# A minibinder against a DUF4376 protein

The starting design is a 69-residue minibinder that rests mainly on strands and loops of its target, a DUF4376 domain-containing protein from Hyphomicrobiales.

Starting design: MLEITIKEFDDAFLVILEKNGQKFYFLFEKDLSLDEQIEKLMKKYEPYLTEEDKAEIERKIRAFYYSNR

Target: MEYRNPVFSRADEGAIDMEIEHPVHGWIPFTALPNDVEEHGRELFAAAVATGNVAPYAPPVLPPPTSEGVDAERDRRITAGFIFNGFAFQSRPEDRENIMGASTAALAAMVNGAQPGDYRWHGEDSDFRWIDANNVMHPMDAQTVFAFGKAAMSHKQAHIFAARALKDMSPIPADYADDQHWLSQVA

Predicted starting complex, target first:
Amino acid sequence: MEYRNPVFSRADEGAIDMEIEHPVHGWIPFTALPNDVEEHGRELFAAAVATGNVAPYAPPVLPPPTSEGVDAERDRRITAGFIFNGFAFQSRPEDRENIMGASTAALAAMVNGAQPGDYRWHGEDSDFRWIDANNVMHPMDAQTVFAFGKAAMSHKQAHIFAARALKDMSPIPADYADDQHWLSQVA
Amino acid sequence: MLEITIKEFDDAFLVILEKNGQKFYFLFEKDLSLDEQIEKLMKKYEPYLTEEDKAEIERKIRAFYYSNR
Repeated sequence: MEYRNPVFSRADEGAIDMEIEHPVHGWIPFTALPNDVEEHGRELFAAAVATGNVAPYAPPVLPPPTSEGVDAERDRRITAGFIFNGFAFQSRPEDRENIMGASTAALAAMVNGAQPGDYRWHGEDSDFRWIDANNVMHPMDAQTVFAFGKAAMSHKQAHIFAARALKDMSPIPADYADDQHWLSQVA
Repeated sequence: MLEITIKEFDDAFLVILEKNGQKFYFLFEKDLSLDEQIEKLMKKYEPYLTEEDKAEIERKIRAFYYSNR
């Protein structure tokens, strides 16, 4: 298998990014590891190292941090979705509007006596359902919809507070996009 | 945060994982078992992936695969 343009993709030289010549798809990107699960990955790593012509690792150049950059990362993470009851749900702006609307209606139904297990609290002839990020339908009673709205709010609030904390630093960390800064917190 | 990009070819799709400025590549062949290829990807990159990363990668790959069939 032919390869070209090998470059170390890690500072510890534990991975080589290259292009390989696929018989059908032409030159495609490939990551070779010394302990790769695939034999051709191990062979390509060894072959590239043996030539001595692997380009050195170049650390990624991070742009200077700005408050706008932190806000953009916050919004990206909020919009990426959240886990509720073990399932992934969408959290685009329109999803959040629909969640808040449903949560408001669920609260009103609870005030009017809707009970756990009543999937028709919304007054229709079929169960109330929410479609998750994997297109799975979830019947929800009013109590579950209300809890779902709280989960959506908590997801958004955690990211808002994380972004505020980052923007209050002097200087704003260059690595503000690292997961460590955006840990989900229950205060 | 883990970024996942999928580039489609006629008989394959390339999964590009990006985390902390590092890119990791894995080619899926459409005529091979999806489950076996997901397992191979997870085994290959296991030292770099959290359990949350693995769940998101699987979710996105399956959503892509079944949306385009």

Residues belong to the binder unless marked as the target's. On strand 3, Y25 lies against target D17, P29 and F30, while Q22, L27 and E29 meet target R10, I28 and H22, respectively. Strand 2 sets A12 against target H25 and L14 against target P29. Helix 1 covers target T31, L33, D36 and V37 and reaches target R10, while M1 touches target R76.

All structures and binding outcomes here are computed predictions, not measurements. Each candidate applies its swaps to the best design so far, called the reference.

## Around strand 3

Problem: What happens with Q22R on strand 3 and R59N on helix 2?

Solution: The candidate greatly underperforms in silico. Q22 lies against target R10, R59 has no steady partner, and the altered binder cannot be placed reliably. Repulsion between R22 and target R10 is plausible, but neither swap is isolated.

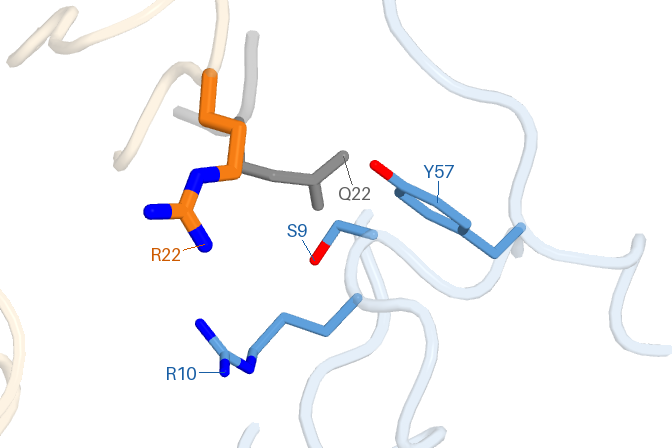
Q22R is shown near target S9, R10 and Y57, with the old side chain gray, the new one orange and target residues blue. Each close-up shows one of several predicted models, with close polar atoms joined by dashes; the discussion ignores those that don't recur across predictions.

Problem: How does Q22I fare?

Solution: It is expected to make little difference, so the reference stays. Glutamine rests on target R10, whereas the nonpolar isoleucine only grazes target S9, R10 and Y57.

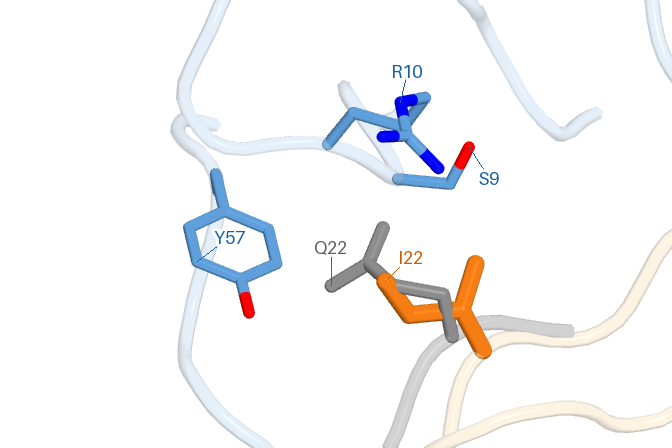
Q22I is shown with target S9, R10 and Y57.

Problem: What does F24M do, farther along strand 3?

Solution: It outperforms the reference in silico and is carried forward. Both side chains merely brush target T31, so the contacts do not explain the gain. Flexible methionine may settle more easily within the binder.

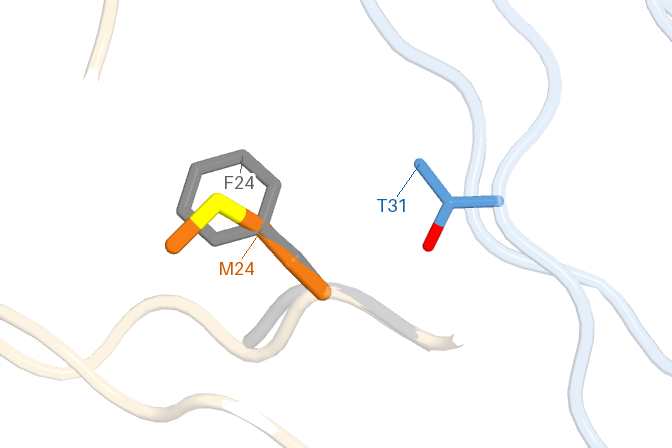
F24M is shown beside target T31.

## Helix 1 and the neighboring strands

Problem: What follows from K44Q on helix 1?

Solution: This swap is expected to hurt badly. K44 forms a salt bridge with target D36, hydrogen-bonds to the backbone of target T31 and lies along target L33, D36 and V37. With glutamine, no dependable pose emerges, suggesting that this acidic site favors lysine's charge and reach.

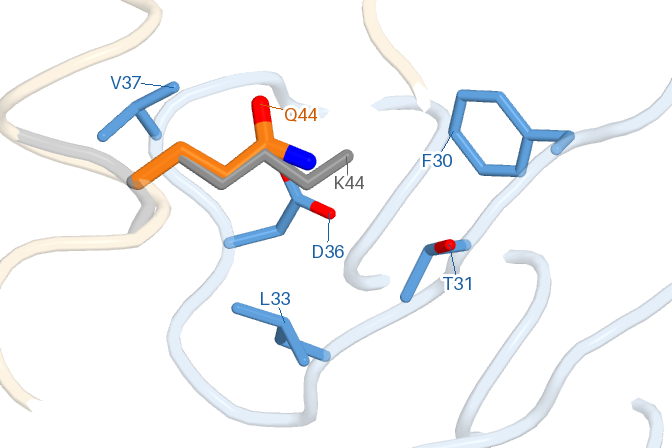
K44Q is laid onto the earlier design's pose, near target T31, L33, D36 and V37.

Problem: How do A12R on strand 2 and Y25F on strand 3 perform together?

Solution: They underperform by a wide margin in silico. In the reference, A12 touches target H25, while Y25 covers target P29 and F30 and makes a backbone hydrogen bond to target T31. The candidate's placement is uncertain. Arginine's bulk, the missing hydroxyl or both could be responsible.

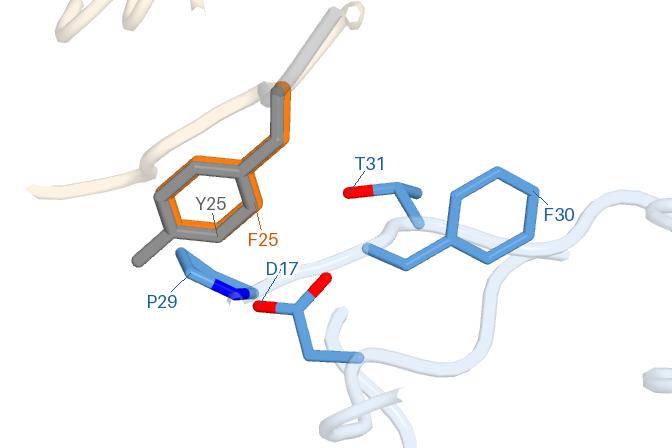
Y25F is shown with target D17, P29, F30 and T31.

Problem: What about Y25L alone?

Solution: A large loss is expected, and the binder finds no convincing position. Leucine is hydrophobic, but probably cannot replace the broad, flat ring against target P29 and F30. Proline in particular tends to stack well on aromatic rings.

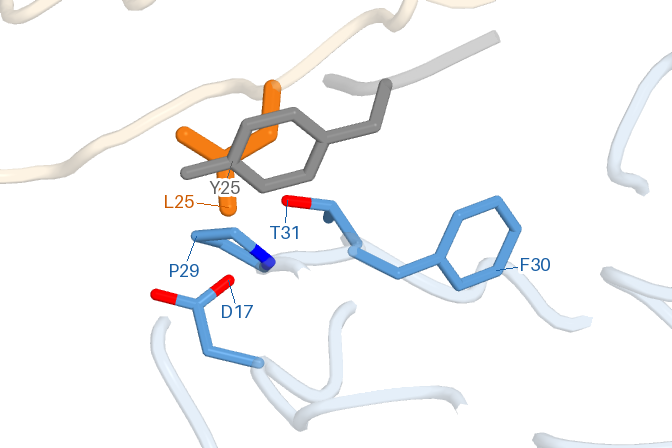
Y25L is shown with target D17, P29, F30 and T31.

Problem: How does Q22I fare with M24 in place?

Solution: This time it is expected to help, and it joins F24M in the reference. I22 now rests on target R10, as glutamine does. Isoleucine suits strands and may fit the nonpolar stem of that arginine, but its earlier neutral result suggests that the benefit depends on its surroundings.

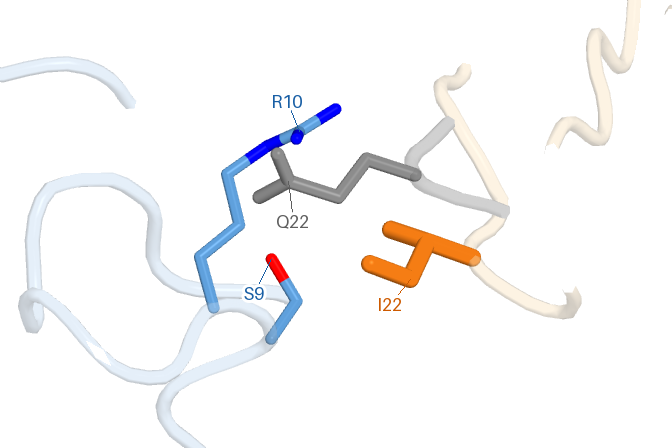
Q22I is shown beside target S9 and R10.

Problem: What does Y25L do in this updated reference?

Solution: Again it underperforms severely in silico. No reliable pose replaces tyrosine's arrangement on target P29, F30 and T31, so I22 apparently cannot compensate for the lost ring.

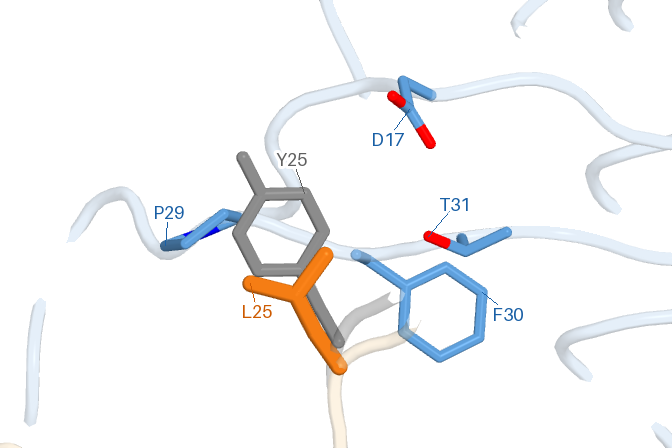
Target D17, P29, F30 and T31 are drawn around Y25L.

Problem: What comes of pairing E29Q on strand 3 with Y48K on helix 1?

Solution: The pair is expected to hurt greatly. E29 hydrogen-bonds to target H22 and Y48 leans on target R10, but the candidate cannot be positioned with confidence. Lysine may repel that arginine, although the two swaps' effects cannot be separated.

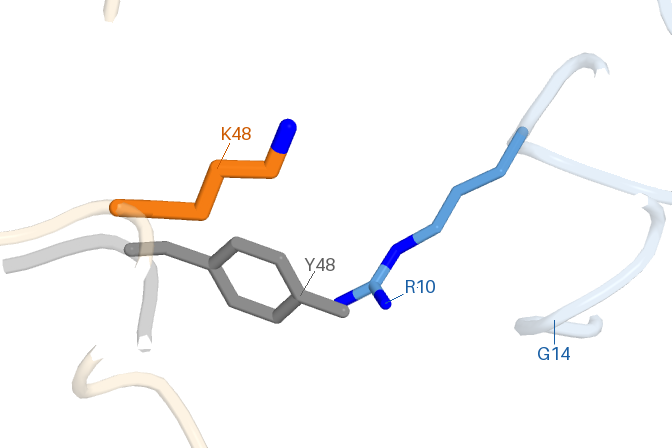
Y48K is shown near target R10 and G14.

Problem: How do L14I on strand 2 and Y45W on helix 1 compare with the reference?

Solution: In silico, they fall far short. L14 touches target P29 and Y45 touches target T31, while their replacements' contacts are unresolved. Branching nearer the backbone or a larger ring might spoil a close fit, and either swap could be the cause.

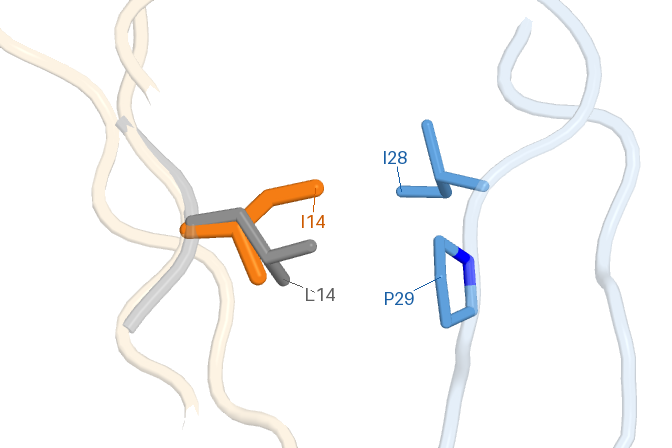
L14I is laid onto the earlier design's pose, beside target I28 and P29.

Problem: What is the effect of K44N?

Solution: The candidate underperforms heavily in silico. Asparagine touches target L33 and D36 and hydrogen-bonds to target D36 and the backbone of target V37, but the salt bridge and the bond to target T31 disappear. New contacts from F9 and D11 to target H25, and from K40 to target V37, do not compensate. As with glutamine, a shorter, neutral amide seems a poor substitute for lysine.

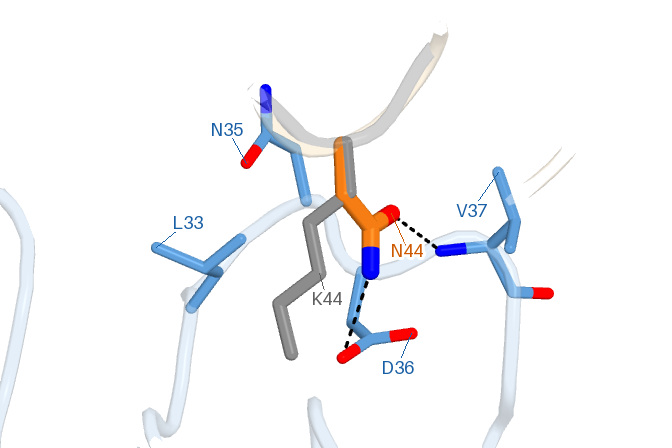
K44N is shown with target L33, N35, D36 and V37, the old binder laid onto the new pose.

Problem: How does Y25F perform by itself?

Solution: It is expected to hurt, though less than leucine does. Phenylalanine retains the packing against target P29 and F30 and the backbone bond to target T31. The hydroxyl therefore appears useful, although these contacts do not show why.

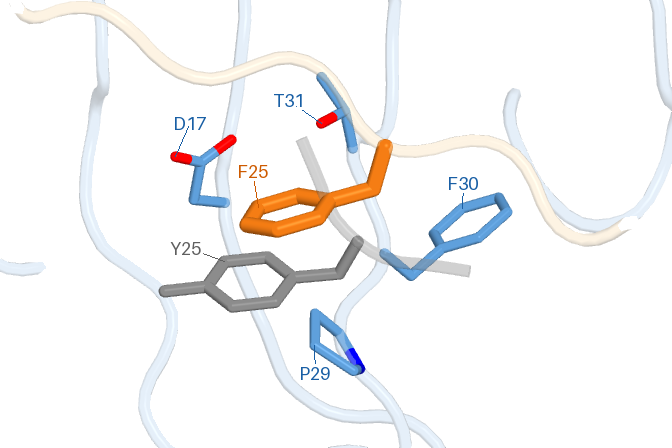
Target D17, P29, F30 and T31 are drawn around Y25F.

Problem: What does Y48H do on helix 1?

Solution: It sharply underperforms in silico. Histidine stays against target R10 and adds a hydrogen bond to it, while F9 gains contact with target H25. Those additions leave the loss unexplained. Perhaps tyrosine's larger, electron-rich ring is a better partner for the arginine's positive charge.

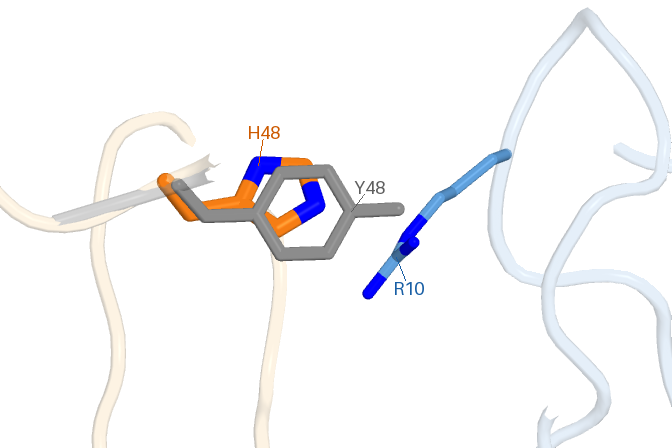
Y48H is shown beside target R10, the old binder laid onto the new pose.

Problem: What happens when K40A shortens a side chain on helix 1?

Solution: The candidate roughly ties in silico and is not adopted. Both residues only skim target V37, so there seems little to lose. Added contacts, from F9 to target H25 and from F26 and K44 to target E38, bring no clear advantage.

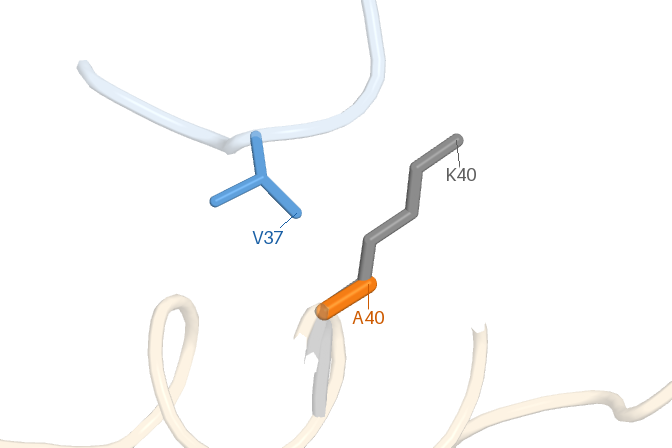
K40A is shown near target V37, the old binder laid onto the new pose.

## Helix 2 and the strands

Problem: What results from F9L on strand 1 with A55I on helix 2?

Solution: The candidate far outperforms the reference in silico and replaces it. F9 only brushes target H25 and I28, whereas L9 settles against target H25. A55 has no steady partner, but I55 reaches target G81, F82 and A88, a nonpolar patch suited to a larger hydrophobic side chain.

Elsewhere, M1 gains a backbone hydrogen bond to target E73, L2 meets target R76 and N20 meets target A177, while E29 loses its bond to target H22. A broader interface plausibly explains the gain, but neither swap can be credited alone.

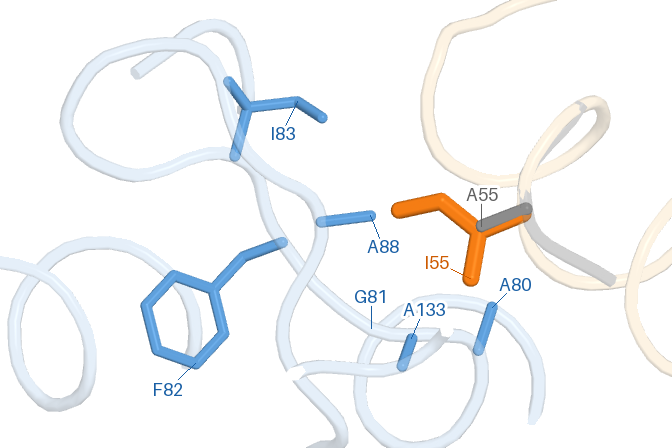
A55I is shown with target G81, F82, I83 and A88, the old binder laid onto the new pose.

Problem: With L9 and I55 in place, how does Y25T fare?

Solution: It is expected to hurt severely. Threonine keeps the contact with target P29 and the backbone bond to target T31, and adds a hydrogen bond to that residue's backbone, but no longer covers target D17 and F30. The contacts of M1, L2 and E52 with target E73, R76 and R77 also diminish. An extra hydrogen bond seems unable to replace the ring.

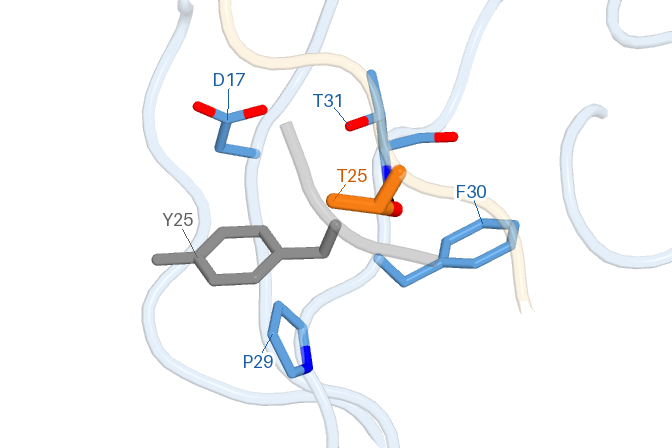
Y25T is shown with target D17, P29, F30 and T31.

Problem: What does K23Y do on strand 3?

Solution: It underperforms in silico. Either side chain only grazes target D17 and T31, yet M1 loses its bond to target E73, L2 its contact with target R76 and N20 its bond to target D178. The ring may act indirectly by shifting how the binder sits.

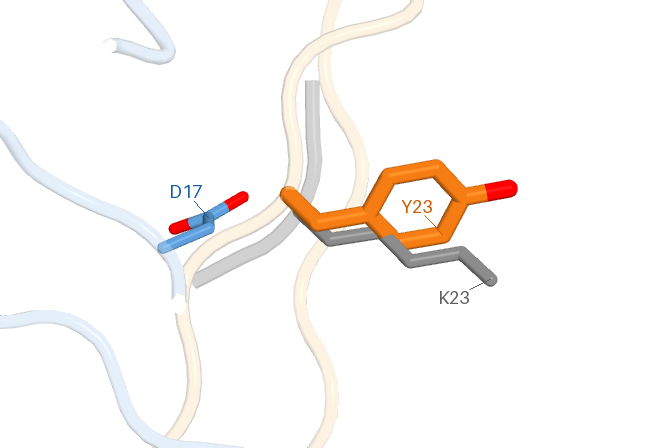
K23Y is shown near target D17.

## The whole interface

The best design carries F9L, Q22I, F24M and A55I. It far outperforms the start in silico, with a confidently predicted interface.

Final design: MLEITIKELDDAFLVILEKNGIKMYFLFEKDLSLDEQIEKLMKKYEPYLTEEDKIEIERKIRAFYYSNR

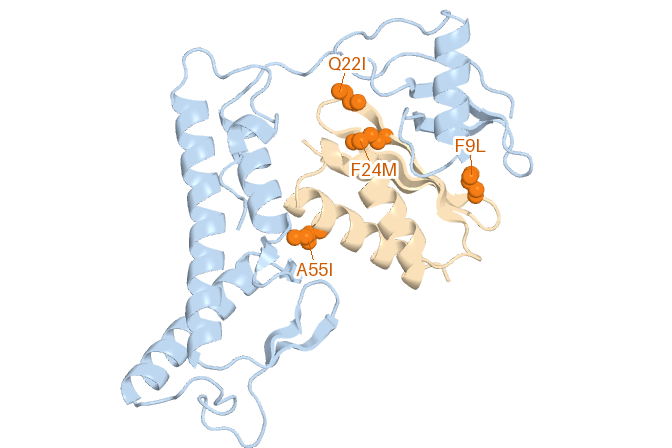
The final complex shows the target in pale blue and the binder in pale orange, with side chains that differ from the start as orange spheres.

The predictions favor keeping tyrosine at position 25 over target P29 and F30, lysine at 44 beside target D36 and T31, and tyrosine at 48 against target R10. They also favor methionine at 24 and, with it present, isoleucine at 22.

Leucine at 9 against target H25 and isoleucine at 55 on the patch around target F82 are favored as a pair. The modelled interface also matches charges, with E52 at target R77, D53 and E56 at target R76, and K19 at target D179, though no swap tests these.

The predictions disfavor losing the ring or hydroxyl at 25, neutral amides at 44, histidine at 48 and tyrosine at 23. Positive charges facing target R10 are suspect too, on the evidence of paired swaps only. Overall, they favor widening the interface while preserving its aromatic contacts and the K44 salt bridge, and avoiding trades of these for extra hydrogen bonds.